The chemical problem at this site on the ester cyclase from a Chloroflexota bacterium was how to cover aromatic and aliphatic side chains that lay among charges of both signs. A nanobody binding there had to bury the greasy surface without stranding a charge or a polar group. Every effect below came from scoring a computer-predicted interface structure, and none was confirmed by experiment.

Target sequence: MSAEENAALVRRYFAECVARLGGPDRDRALALADELLTDDFVMFYNNDTDEEAGHGRTHHKAFLVTHARNFPDDHWTVEALVAEGDTVACRWRIQSKHARTGSSIDVRAADFFRVRDGRLAELRRFLDFKGLDQQKVRPRT

Starting nanobody: DVQLVESGGGLVQPGGSLRLSCAASESIYSWKTVAWYRQGPGEQRELVAVILSGWLEDYADSVKGRFTISRDNAKNMVYLLMSNLRPEDTAVYYCNRGEGGPWGQGTQVTVSS

Predicted structure:
Amino acid sequence: MSAEENAALVRRYFAECVARLGGPDRDRALALADELLTDDFVMFYNNDTDEEAGHGRTHHKAFLVTHARNFPDDHWTVEALVAEGDTVACRWRIQSKHARTGSSIDVRAADFFRVRDGRLAELRRFLDFKGLDQQKVRPRT
Amino acid sequence: DVQLVESGGGLVQPGGSLRLSCAASESIYSWKTVAWYRQGPGEQRELVAVILSGWLEDYADSVKGRFTISRDNAKNMVYLLMSNLRPEDTAVYYCNRGEGGPWGQGTQVTVSS
Repeated sequence: MSAEENAALVRRYFAECVARLGGPDRDRALALADELLTDDFVMFYNNDTDEEAGHGRTHHKAFLVTHARNFPDDHWTVEALVAEGDTVACRWRIQSKHARTGSSIDVRAADFFRVRDGRLAELRRFLDFKGLDQQKVRPRT
Repeated sequence: DVQLVESGGGLVQPGGSLRLSCAASESIYSWKTVAWYRQGPGEQRELVAVILSGWLEDYADSVKGRFTISRDNAKNMVYLLMSNLRPEDTAVYYCNRGEGGPWGQGTQVTVSS
């Protein structure tokens, strides 16, 4: 697939899958994950080893559901995206409130996707967990 | 091997509260999963609460709204705040990385009948 088609695939993942899990379209969003992700999809955070990574499309769908439960009503923005070959890199921002604490969060991360056979096969996410943990427990604003 | 030491258990009346602590022998900053399990008399060990992907919380249905898992990475501590305790919460409680690591001795929680 072209770099433009690969970029479009990543934009669909965020806009139509991830962003829709907290609302009435959740079942459709989860069904879309079956179309967008390879069966053996793998997600890494930061310096995860292969053993530490989240393996499988089913595992990733469960991760996304848990994320939406912790951060209902999140606002996702893809701030930058570049694509070359089978690699798509993006920087995104999420603005939300943590469901348990009510604290506002405003977090940026960088994602590197690999595309295989027209589907997302790998995601490596670089995210500052220490900063996120600090925002999660701040007094409400 | 990492050592995890549970504490804070005790005897409490129904409706009461306890805070369990789990001290780790190393930095937990990079840990993706931390969890609390429990085992009641004659029961299998069950997952009670978990932090996944470093920050996402999930709970067994039996404890939702009553228990809160948290972590203090600076102190290498994992916590379970238990409120509105019931007799069926009586168990030995264990913390773990969620990867099948060794189990500690746990901490006993007894909710009086």

Numbering runs sequentially along each chain, with no antibody scheme applied. In the starting model, the binder's CDR2 lay across the site, with S53 against target Y45, W55 and L56 among target rings such as H67 and F71, and E57 and D58 paired with target R100 and R69. From CDR1, Y29 touched target K130 and K32 paired with target D48. This design was the current lead to begin with, and each mutant was made from, and compared with, the lead of the moment.

When the binder underwent G54→R in CDR2, its complex with the target was predicted to form less readily. The glycine had only grazed target F129 and D133, and the arginine version could not be placed with confidence. A long, charged side chain may have been awkward beside the phenylalanine, but there was no dependable structure to check that against.

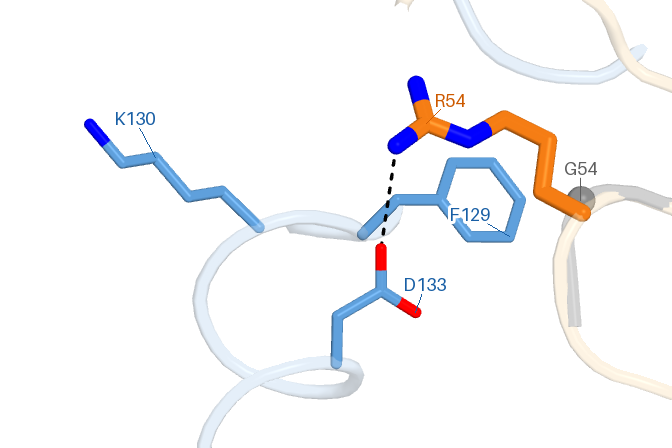
G54→R beside target F129, K130 and D133, with the old residue in gray, the new one in orange and the target's residues in blue. Each close-up shows one of several predicted models, with close polar atoms joined by dashes; the text follows the consensus of the predictions, so the two can differ.

What Y59→E did, basically, was cut predicted binding sharply. This CDR2 tyrosine had just brushed target R100, so an acid might have looked like a natural partner, yet the mutant gave no reliable pose. So faint a contact did not explain the loss. The ring may have mattered more for supporting the nanobody's own loop.

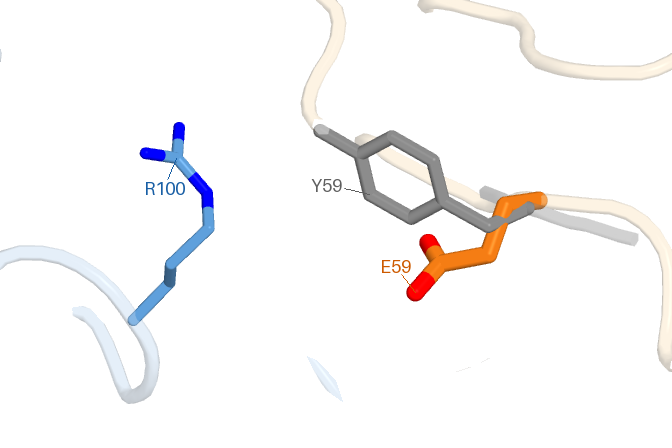
Y59→E shown with target R100.

With W55→M made in CDR2, binding was expected to be better. The tryptophan had rested against target H67, F71 and L132, with a backbone hydrogen bond to K136. Methionine kept F71 and L132, lay against K136 and made a backbone hydrogen bond to target H98 instead.

Elsewhere, binder K32 gained a hydrogen bond to the backbone of target E52 and binder G54 gained a backbone hydrogen bond to target K136, while binder E57 lost its salt bridge to that lysine. A flexible hydrophobic chain probably fitted this spot more easily than a rigid indole, letting its neighbours settle. This mutant became the current lead.

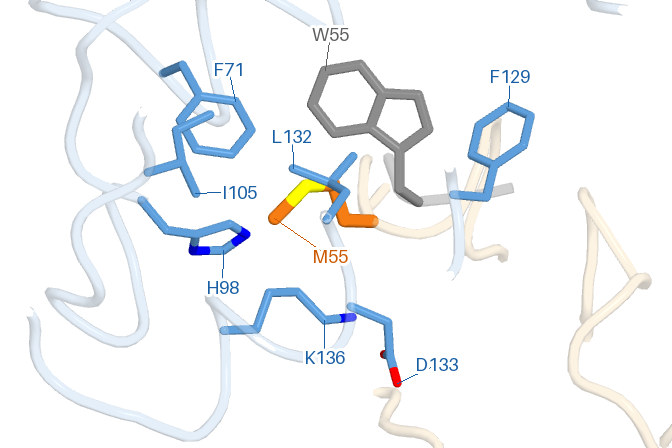
W55→M among target F71, H98, I105, F129, L132, D133 and K136.

The binder was next altered by Y29→K in CDR1, and its modelled grip loosened greatly. The tyrosine had lain against target K130, and with lysine there the model found no convincing arrangement. An aromatic face can cover the hydrocarbon stem of a lysine, whereas a second lysine offers less surface and brings a like charge, which may have been the trouble.

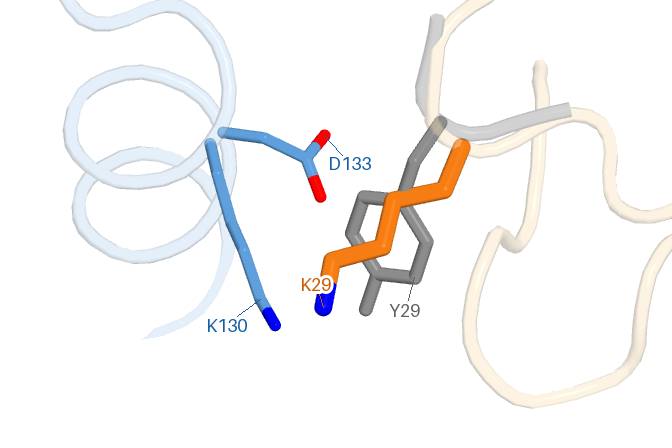
Y29→K near target K130 and D133, with the mutant overlaid on the earlier design's pose.

Grafting D58→Y onto the current lead weakened its predicted hold severely. This CDR2 aspartate had touched target T66 and formed a salt bridge with R69. The mutant's placement was uncertain, but tyrosine has no negative charge to offer the arginine, and losing that pairing was a plausible cause.

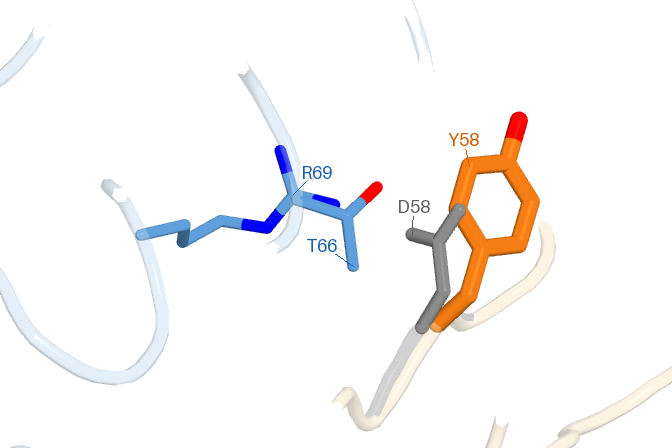
D58→Y near target T66 and R69, superimposed on the earlier design's pose.

Benchmarked against the current lead, the mutant with K32→E in CDR1 and S53→G in CDR2 ranked far lower for predicted binding. K32 had been busy, contacting target Y45, D48 and F129, pairing with the charge of D48 and hydrogen bonding to the E52 backbone. S53 had sat against target Y45.

No trustworthy pose emerged. Glutamate would have faced an acid with an acid, while glycine would have removed the side chain touching Y45 and made the loop floppier. Either could have hurt, and the pair did not separate them.

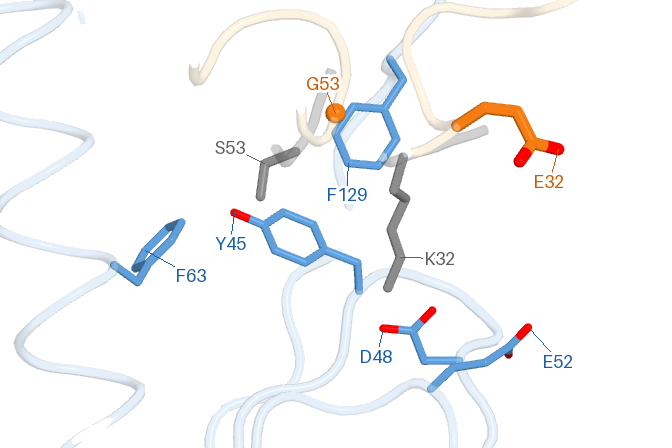
K32→E and S53→G with target Y45, D48, E52, F63 and F129, overlaid on the earlier design's pose.

When the binder underwent S53→D and L56→R together, the complex was predicted to form much less readily. Besides the serine's contact with target Y45, this put at stake the leucine's seat among target F63, H67, N70 and F71. The model could not settle on a pose. Both swaps brought charge to largely aromatic surroundings, where shedding water would be costly, so both were suspects.

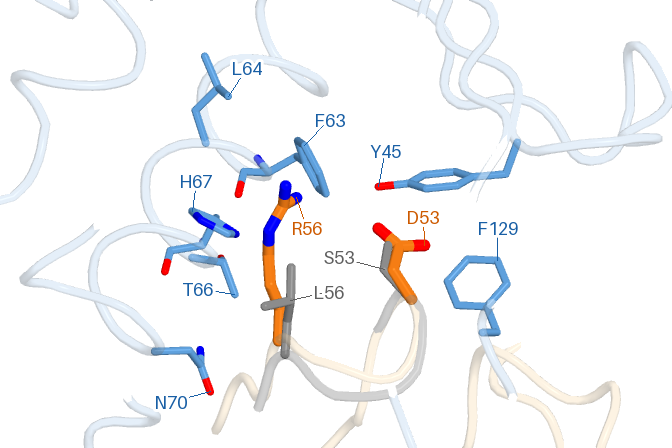
S53→D and L56→R with target Y45, F63, L64, T66, H67, N70 and F129, placed on the earlier design's pose.

What G54→T did was leave predicted binding about where it was. In place of glycine's backbone hydrogen bond to target K136, threonine made contact with target Y45, F129 and L132. Binder Y29 also reached target D133, and binder S53 reached F129. There was evidently room for a small side chain, but the added packing may only have offset what was given up. The current lead stayed as it was.

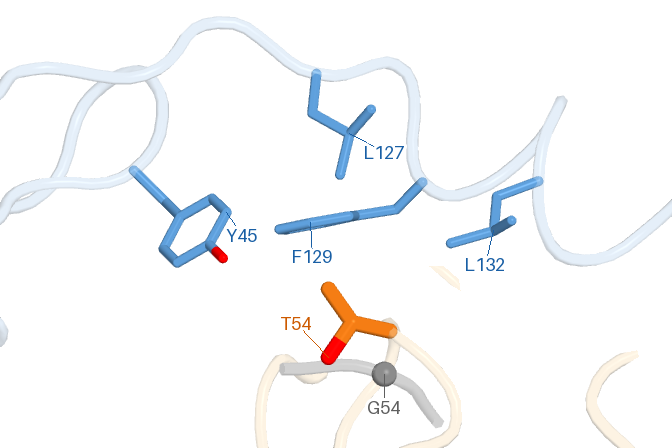
G54→T beside target Y45, L127, F129 and L132.

With E57→S made in CDR2, binding was likely to be far poorer. The glutamate had lain along target R100 and formed a salt bridge with it, while its backbone hydrogen bonded to target N70. The serine mutant had no dependable pose. Serine could in principle keep the backbone bond, so the missing reach and charge seemed the better explanation.

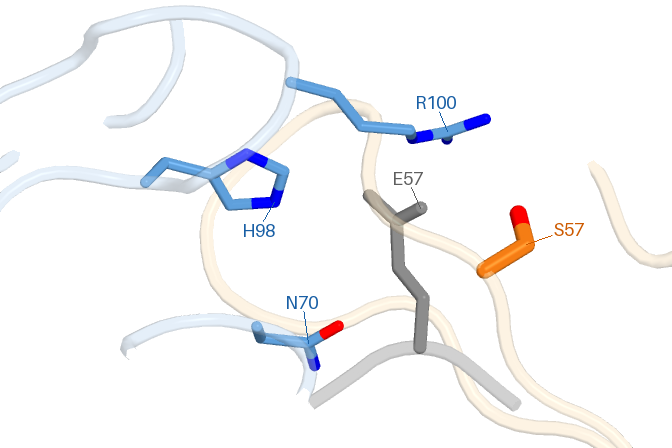
E57→S near target N70, H98 and R100.

The binder was altered by L56→R and D58→N, and its computed grip became much looser. Leucine had filled the patch around target F63 and F71, and aspartate had paired with target R69. Again no placement was convincing. Asparagine kept roughly the aspartate's shape without its charge, and arginine added a positive charge near R69. Since L56→R was never tested alone, its share of the damage stayed unknown.

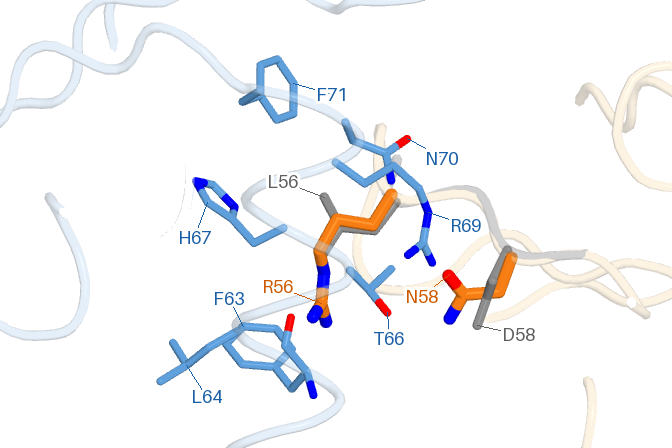
L56→R and D58→N with target F63, L64, T66, H67, R69, N70 and F71, superimposed on the earlier design's pose.

Grafting G54→R onto the current lead, which now carried M55, loosened its predicted grip. This time there was a structure to inspect, and the arginine only skimmed target D48 and F129. The backbone hydrogen bond to target K136 passed from binder position 54 to M55, and binder E57 regained its salt bridge to K136. However, K32 lost target F129 and M55 lost its bond to target H98. The arginine seemed to disturb its neighbours while contributing little itself.

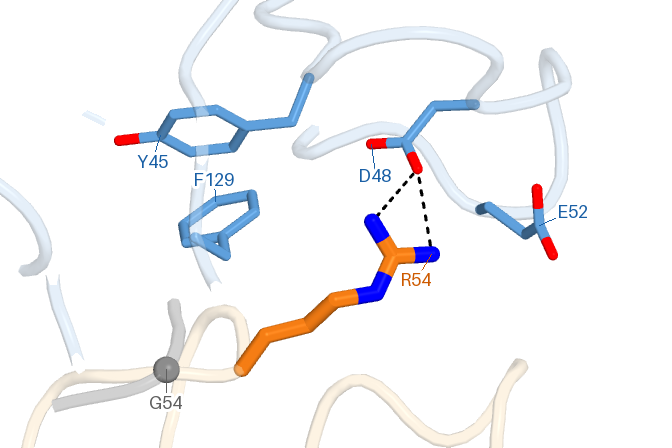
G54→R beside target Y45, D48, E52 and F129.

Benchmarked against the current lead, the G54→I mutant ranked about equally for predicted binding. Isoleucine leaned on target F129, and glycine's backbone bond to target K136 was gone. As with threonine, an uncharged branched residue appeared to be an even trade, and it was not kept.

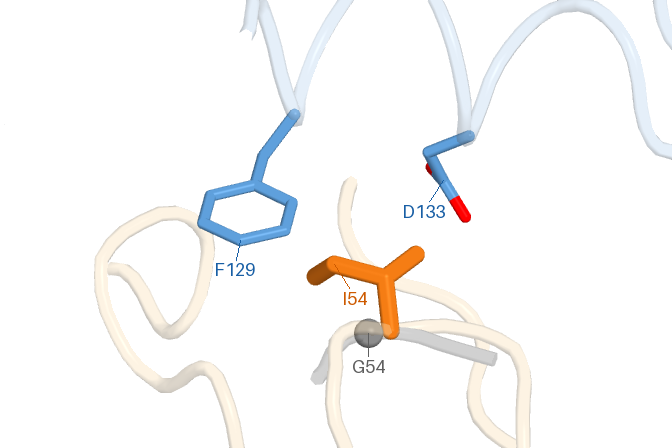
G54→I near target F129 and D133.

When the binder underwent S30→N in CDR1 and G54→P in CDR2, the complex was predicted to form more readily. S30 had made no consistent contact, and asparagine merely brushed target F129. Proline gave up the backbone bond to target K136 and nestled against F129 and L132.

A proline ring offers compact nonpolar surface and restricts the backbone, so it may have held the loop in a useful shape. The contacts pointed toward proline, but neither swap was tried alone and the credit belonged to the pair. Both were carried into the new lead.

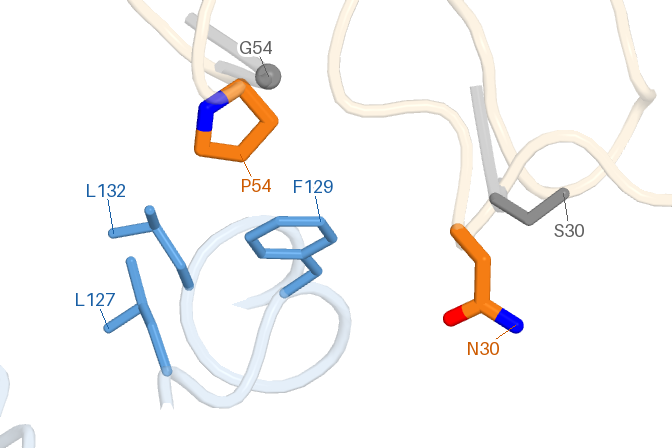
S30→N and G54→P with target L127, F129 and L132.

What M55→Y did was reduce predicted binding drastically. Methionine had been contacting target F71, I105, L132 and K136, with its backbone bonded to H98. Tyrosine touched F129 and L132 instead, and the whole pose shifted. Binder K32 lost its contacts with target F129 and the E52 backbone, and binder S53 came off target Y45. Taken with the earlier tryptophan, this suggested that the spot suited a pliable chain better than a stiff aromatic ring.

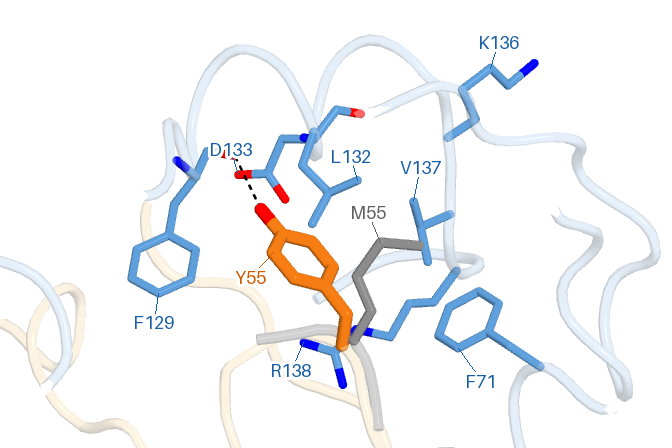
M55→Y among target F71, F129, L132, D133, K136, V137 and R138.

With S53→A made in CDR2, binding was expected to be far better. Alanine sat against target Y45 just as serine had. Around it, binder Y29 gained target D133, L52 gained target T66 and M55 came to rest on target H98, although P54 lost target L132.

The swap only removed a hydroxyl, and that hydroxyl had shown no hydrogen bond to the target. Burying a plain methyl group against the ring was probably cheaper and may have let the loop seat better, though the contacts alone hardly accounted for so large a gain. This became the current lead.

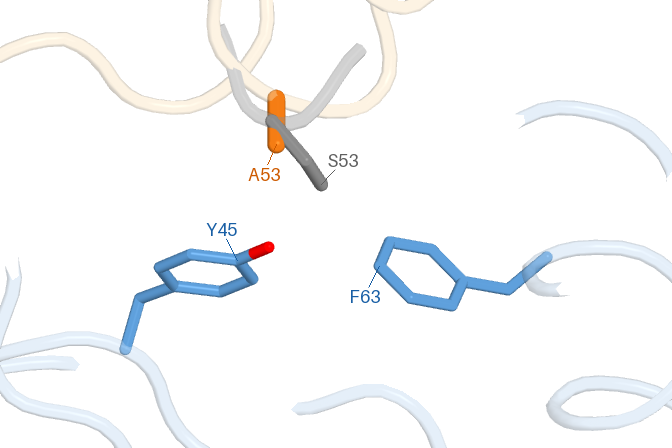
S53→A beside target Y45 and F63.

The binder was then altered by Y29→P, and its predicted grip slackened greatly. The tyrosine had been spanning target K130 and D133, and the proline mutant could not be positioned reliably. Proline might have distorted CDR1, but since lysine had also fared badly here, loss of the broad aromatic side chain was the simplest shared explanation.

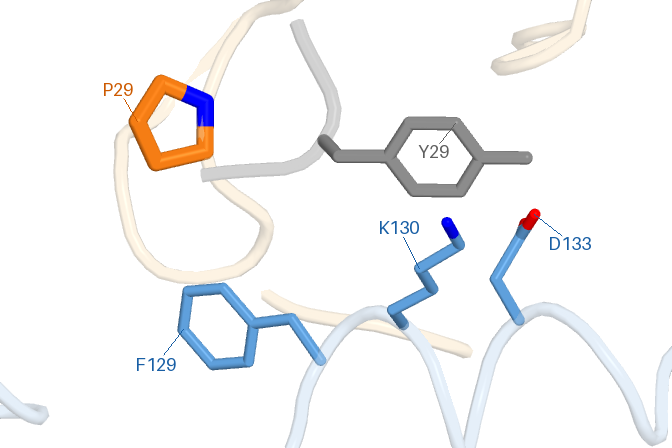
Y29→P near target F129, K130 and D133, overlaid on the earlier design's pose.

Grafting D58→Y onto the current lead, now carrying N30, A53 and P54 as well as M55, weakened its modelled hold. The salt bridge to target R69 disappeared, and tyrosine made only glancing contact with T66 and R69. The drop was smaller than before, perhaps because the rest of the interface had improved, but the ring still did not replace the charge.

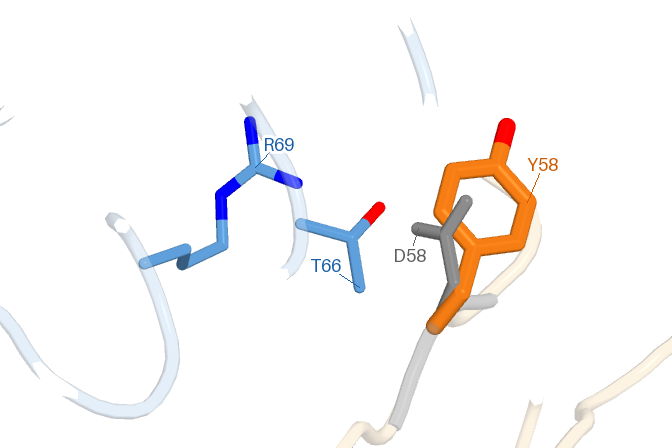
D58→Y beside target T66 and R69.

The best design overall carried S30→N, S53→A, G54→P and W55→M. Its predicted binding ranked far above the starting nanobody's, and its interface was modelled with confidence.

Final nanobody: DVQLVESGGGLVQPGGSLRLSCAASESIYNWKTVAWYRQGPGEQRELVAVILAPMLEDYADSVKGRFTISRDNAKNMVYLLMSNLRPEDTAVYYCNRGEGGPWGQGTQVTVSS

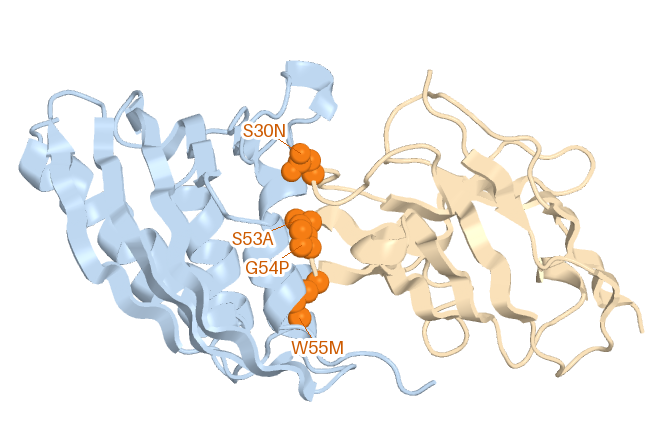
The whole final complex, with the target in pale blue, the binder in pale orange and the side chains that differ from the start as orange spheres.

For this target, the predictions favored a compact, nonpolar CDR2 core. That meant alanine at binder position 53 against target Y45, and flexible methionine at 55 among target F71, H98, I105 and L132. At 54, proline against target F129 did best, in company with N30, while glycine, threonine and isoleucine were about equivalent. Leucine at 56 stayed on target F63, H67 and F71, though it was only ever replaced alongside another swap.

Around that core, the models favored acids at binder 57 and 58 for target R100 and R69, and tyrosine at both 29 and 59. Binder K32 remained paired with target D48, with the same caveat as L56, and in the final model CDR3 added a salt bridge from R97 to target E52. The changes to avoid, on these predictions, were arginine at 54, an aromatic ring at 55, loss of either acid or either tyrosine and, less certainly, new charges at 53 or 56 or a reversed charge at 32.